User: The target is a DUF2505 domain-containing protein: MMWGMRFRHELHYDAAPAAVFEMLADAAFREAACAAQDVISAEVTLERDGNGFTLSVDQEQRTDDLPSFARTFAGASTRAIQRETWTDTTGGTLQIDTPGKPSTLKGTITLRPEGSGTVEIVELEIKVKLPLIGGKLEHLLADKVTAGMDAEHGVGVEYLAGR
The starting design is a 90-residue minibinder: SSEALRARVKELIAEIQQLMAEYKAGNKEERKELVKQLQERVDELVDVGDQALEAVKDDPEIYKEVDEALENIIEELLILALDYPLPDEQ

Here is the predicted structure of the unmutated complex.
């Protein structure tokens, strides 16, 4: 497959999987995570549904810190819509859309016990359908996703410590 | 140094433009090989370009000059790919 990059990142929490799930299902946590990412604006919509939840995070992201090759496609700012669907407490699907751009990010989030704690495993397929520069853009997106998850992780550590 | 990085950017842009001209003039077999050479130069240009922009970030006029040169060559490459579709990779 010439298009696409597989991405995997793990986030470790010193809290039981149930506590981590409840954090992820808390809109206040998601809003704090967005604030930690220094975005222009963010709108969080979270609805509990059965044993899970649905999440939509509609962000306007800065592009002034992007490499030059990426700015040709990003414009003055980039809208990103993160959607998660969790049907139970053990995991869900993750999709990040960028309207009007040739990029798609799709995958899963899984919570697994790790001793007395939890590992959150995020796996994505990142596709940018552009010749010659698509691979560089996929790596850039992977780096941006990692940075966002690490910022969210920092908020999560504080959240879980302060419960 | 910022001078060395900027010089390499200019060098790479010129090399890419030459490869693009050869690509346009080439047959199917020539284009397959030229795509590999283009890919290598584009990969380096992206990396060196980012370093050059960082090195001159405190000089807005130089930053803009480098930034525009990088944006222009990337746009030329995309137009090339639309007008002369790139062959499948091996």
Where do they meet?

Advisor: Binder helices 2 and 3 cover a hydrophobic patch of target F69, F73, P131, L132 and I133, bordered by S68 and K136. All structures and binding effects here are computed, not measured. Each mutant is built on and compared with the template, the best design so far.

User: Identify the impact of V46->Y, D50->V, D88->V and E89->D on binding strength.

Advisor: Predicted strength decreases. Binder V46 rests against target F69 and K136, while the other three make little contact. The mutant cannot be placed reliably, leaving the cause unclear.

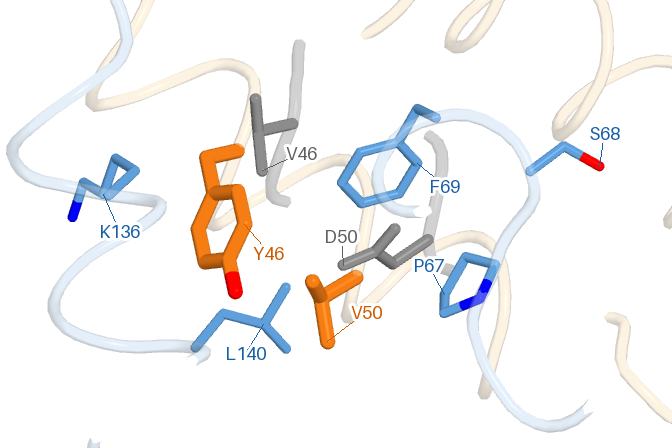
V46->Y and D50->V, old side chains gray and new orange, with target F69 and K136 in blue. Each close-up shows one of several predicted models, with close polar atoms joined by dashes; the text follows the consensus of the predictions, so the two can differ.

User: Does the I74->Y mutant bind less or more avidly than the template?

Advisor: Far more avidly, by prediction, so it becomes the template. On helix 3, tyrosine keeps isoleucine's contacts with target F69 and I133 and trades F73 for K136; its ring plausibly suits both the hydrophobic patch and lysine's long chain. The binder shifts, its D50 replacing D47 in a salt bridge to target K136.

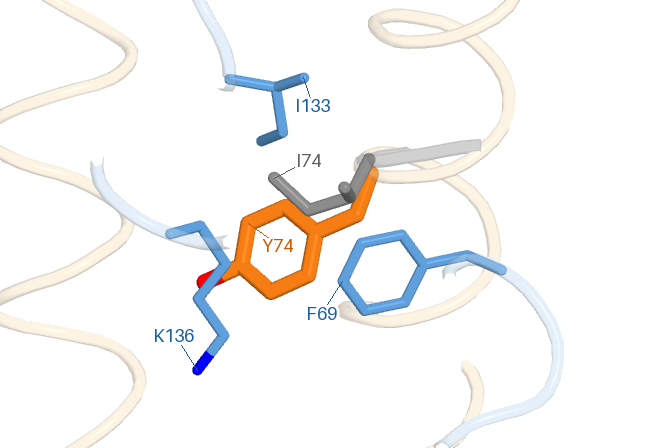
I74->Y with target F69, I133 and K136, the old binder overlaid on the new pose.

User: Is L78->W worth pursuing?

Advisor: No, modelled binding is far worse. Binder L78 nestles against target T72, F73 and I133. Tryptophan loses T72 and disturbs contacts made by binder E71, Y74 and E75, suggesting it is too bulky.

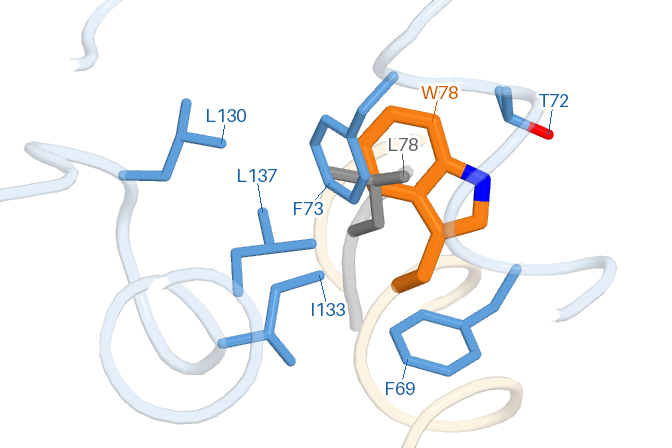
L78->W with target T72, F73 and I133.

User: How do L78->K and L86->I affect binding strength?

Advisor: Predicted strength falls sharply. Lysine retains only target F73, position 86 largely leaves target P131 and L132, and the binder moves. Charge probably suits this nonpolar surface poorly, though either substitution could be responsible.

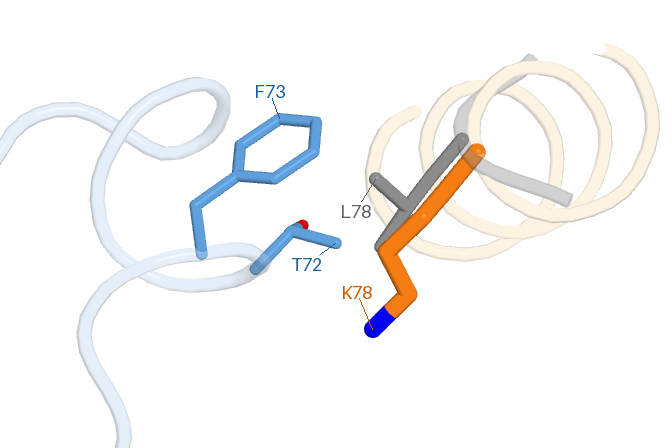
L78->K with target T72 and F73, the old binder overlaid on the new pose.

User: With L78->Y and L86->Y, is binding less or more avid?

Advisor: Much less avid, as modelled. Both tyrosines preserve the leucines' contacts, and Y78 adds target L130. Binder E75 loses its hydrogen bond to target T72, which hardly explains so large a drop.

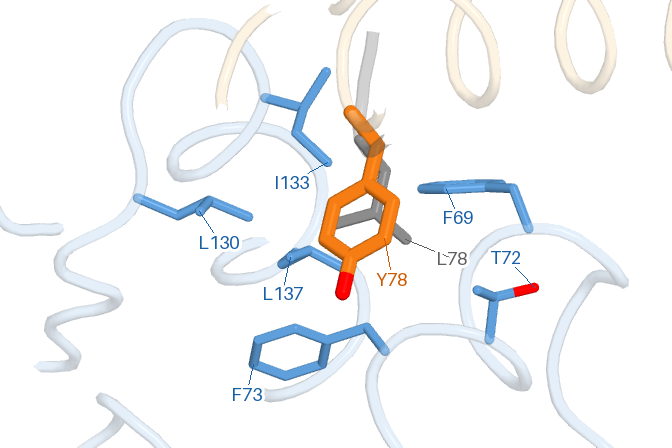
L78->Y with target T72, F73, L130 and I133.

User: Is V35->L with Q39->M worth pursuing?

Advisor: No, it is predicted to bind worse. On helix 2, L35 gains packing against target L132, but methionine cannot replace glutamine's hydrogen bond to that residue's backbone, which may matter more.

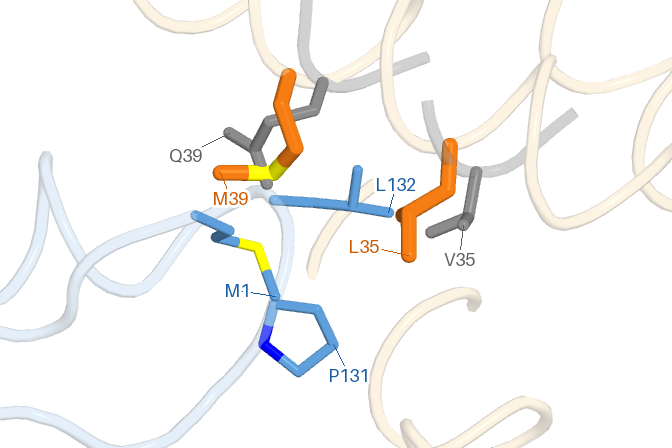
Q39->M and V35->L with target M1, P131 and L132.

User: Identify the impact of Y74->L with L78->M.

Advisor: Computed binding strength drops steeply. The original pair covers target F69, T72, F73, I133 and K136. Losing the ring may hurt, but there is no dependable pose to check.

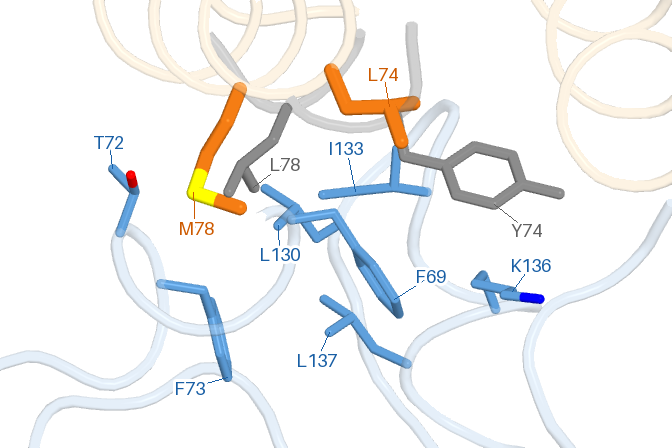
Y74->L and L78->M with target F69, F73, I133 and K136.

User: Do L38->V, E71->Q, E75->M and L77->I make binding less or more avid?

Advisor: Less avid, by prediction. Positions 38 and 77 keep their contacts, but 71 and 75 lose hydrogen bonds to target S68 and T72. The binder shifts and its D50 salt bridge breaks, so lost polar contacts may be the cost.

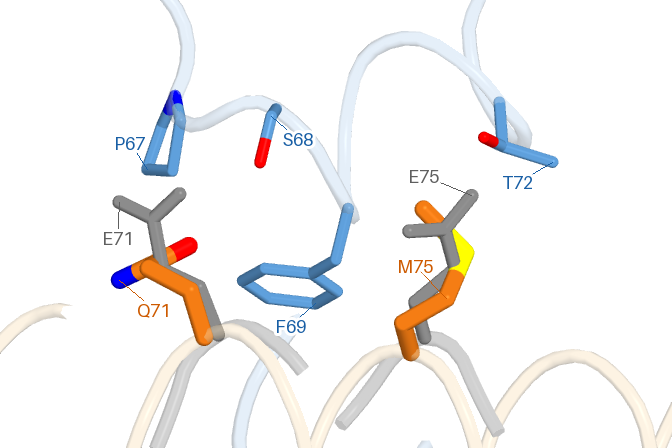
E71->Q and E75->M with target S68, F69 and T72.

User: Is E71->D with L80->F worth pursuing?

Advisor: Not for binding, which is predicted to be about unchanged, so the template stays. Aspartate leaves target P67 but hydrogen-bonds to the backbone of F69 as well as S68, and binder F80 packs against target L132, which leucine only grazes. These contacts bring no evident net gain.

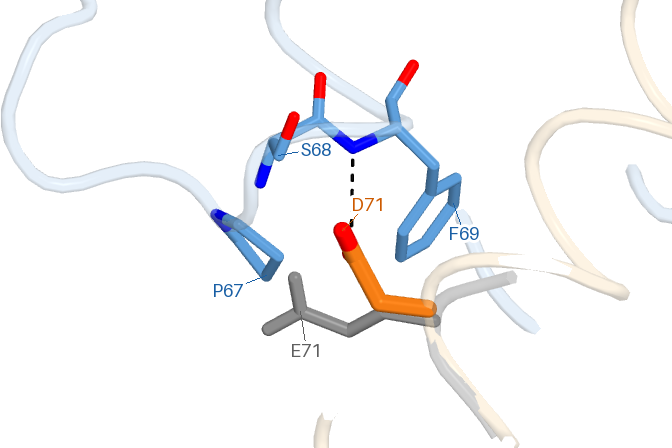
E71->D with target P67, S68 and F69.

User: What do V42->M and L78->Y do to binding strength?

Advisor: It decreases greatly in the prediction. Binder M42 reaches target F69 and I133, and Y78 swaps target T72 for L130. The binder shifts, losing its D50 salt bridge and E71 hydrogen bond; a ring at 78 may again fit poorly.

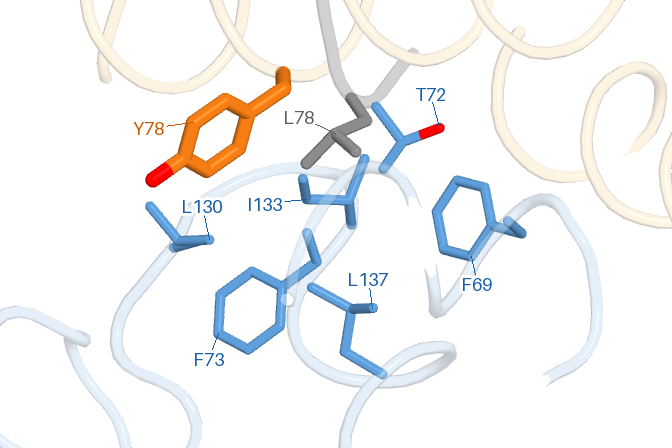
L78->Y with target T72, F73, L130 and I133.

User: Does E71->L with Y74->D bind less or more avidly?

Advisor: Far less avidly, as computed, with no trustworthy pose. Leucine's side chain cannot hydrogen-bond to target S68, and aspartate would put charge beside target F69 and I133; either could hurt.

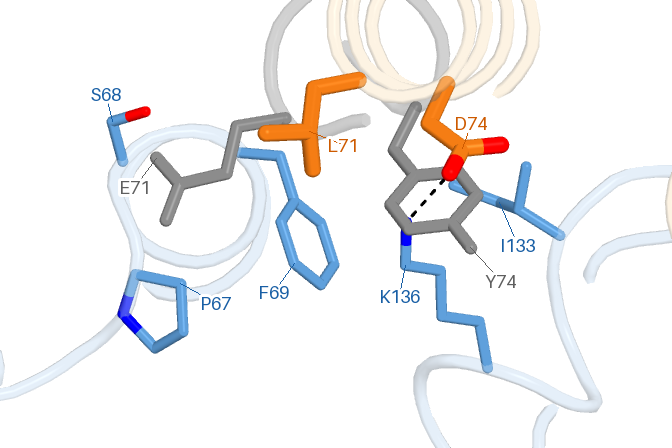
E71->L and Y74->D with target S68, F69, I133 and K136.

User: Is E71->I alone worth pursuing?

Advisor: No, expected binding is worse. Glutamate touches target P67 and hydrogen-bonds to the S68 backbone, whereas isoleucine merely brushes S68 and F69. This position seems to want a hydrogen-bond acceptor.

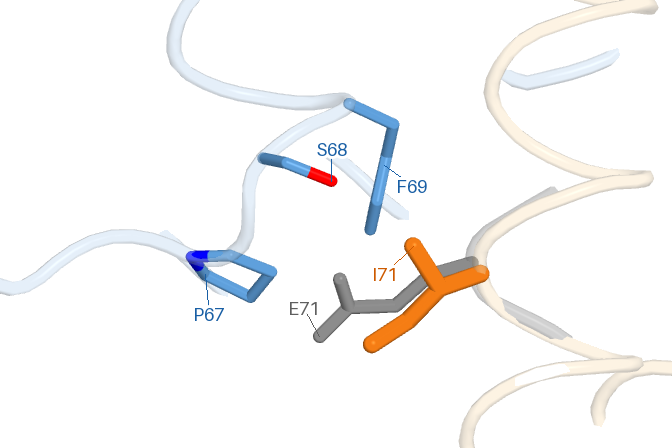
E71->I with target P67, S68 and F69.

User: Identify the impact of L38->V, E71->F, E75->F and L78->M.

Advisor: Predicted binding weakens. Binder V38 still meets target L132, and M78 trades target T72 for F69 and L137. Both phenylalanines touch target F69 but forfeit the glutamates' hydrogen bonds, and the shifted binder loses its D50 salt bridge. The added packing apparently cannot compensate.

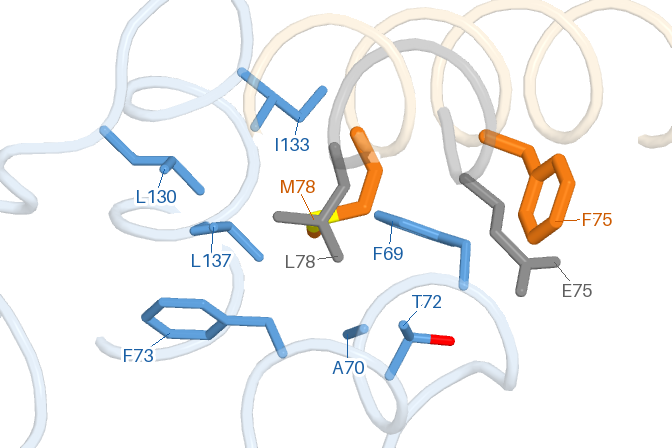
L78->M and E75->F with target F69, T72, F73 and L137.

User: With E71->D and P85->V, is binding less or more avid?

Advisor: More avid, by prediction, and both enter the template. Binder D71 again bonds to the backbone of target S68 and F69, while V85 reaches target P131, where proline has no steady contact. Since the other D71 mutant is neutral, valine may supply the gain, but it is never tested alone.

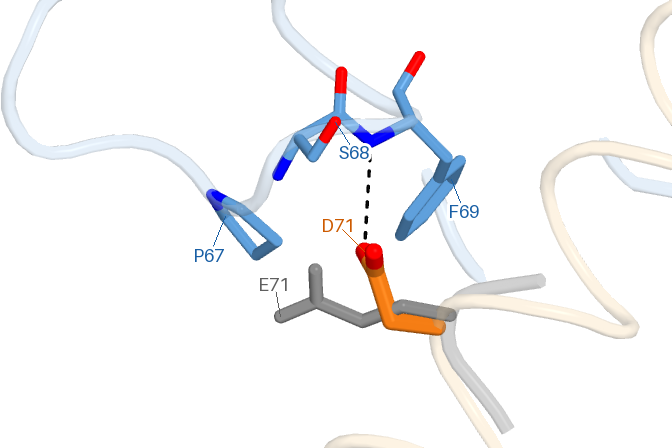
E71->D with target P67, S68 and F69.

User: Is the mutant with E75->L, L77->I, L80->F and E89->L worth pursuing?

Advisor: Yes, it is predicted to bind better and becomes the template. L75 adds contact with target T72, I77 adds target L132, F80 stays on that same residue, and L89 settles onto target P131. Broader hydrophobic coverage probably helps, though no single substitution can be credited.

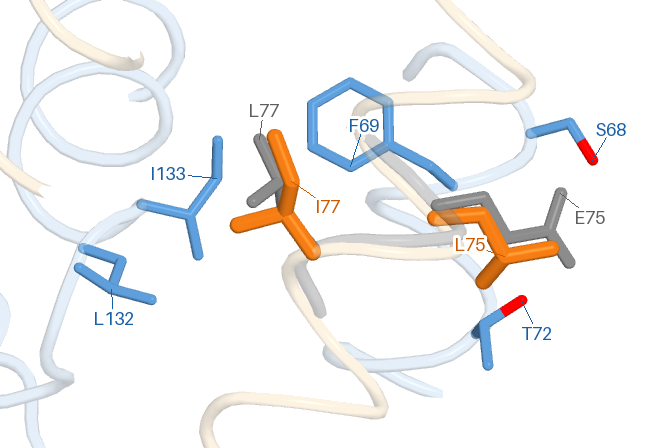
E75->L and L77->I with target F69, T72, L132 and I133.

User: How do V42->Y, Y74->F, L75->W and F80->I affect binding strength?

Advisor: Modelled strength falls greatly. In the template, V42 hardly reaches the target, Y74 and L75 share target F69, and F80 meets target L132. Crowding or the missing hydroxyl could matter, but the mutant's placement is too uncertain to say.

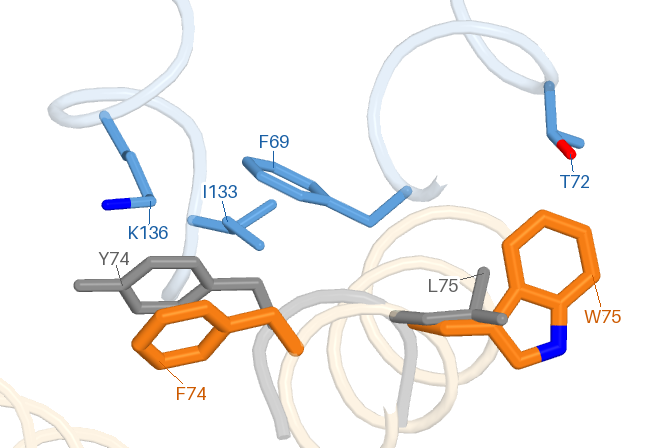
Y74->F and L75->W with target F69, T72, I133 and K136.

User: Do D71->G, L82->H, V85->A and L89->K make binding less or more avid?

Advisor: Far less avid, as predicted. Glycine loses aspartate's hydrogen bonds, positions 82 and 85 release target L130 and P131, and position 89 moves from target P131 to M1. These losses probably add up.

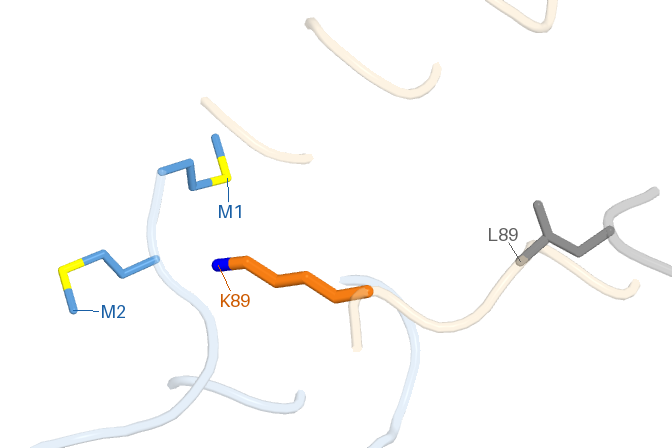
L89->K with target M1 and M2, the old binder overlaid on the new pose.

User: Is combining Q39->V, V46->I, L75->S and V85->L worth pursuing?

Advisor: No, computed binding is worse. I46 keeps target K136 and L85 adds target L132, but V39 loses the backbone hydrogen bond and S75 loses target T72, which may outweigh that gain.

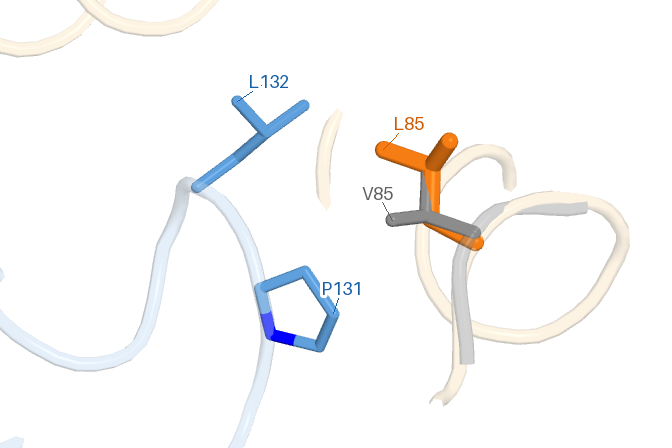
V85->L with target P131 and L132.

User: Which design is best overall?

Advisor: The one carrying E71->D, I74->Y, E75->L, L77->I, L80->F, P85->V and E89->L is predicted to bind far better than the start, with a confidently modelled interface: SSEALRARVKELIAEIQQLMAEYKAGNKEERKELVKQLQERVDELVDVGDQALEAVKDDPEIYKEVDEALDNIYLEILIFALDYVLPDLQ

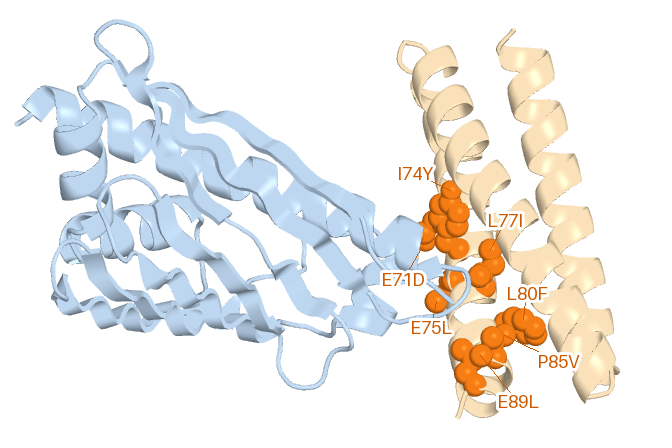
The final complex, target pale blue and binder pale orange, with side chains that differ from the start as orange spheres.

User: What does this target want from a binder?

Advisor: The predictions favor tyrosine at binder position 74, against target F69, I133 and K136, and leucine at 78, against target F73, L130 and I133. As a group, nonpolar side chains at 75, 77, 80, 82, 85 and 89 suit target F69, T72 and the stretch from L130 to I133. Around them, the favored design has polar anchors: Q39 to the target's L132 backbone, D71 to its S68 and F69 backbone, and D50 to its K136.

The predictions disfavor tryptophan at 78 and isoleucine at 71. Combined substitutions also argue, less directly, against tyrosine or charge at 78, replacing Y74, and giving up the polar anchors for extra packing.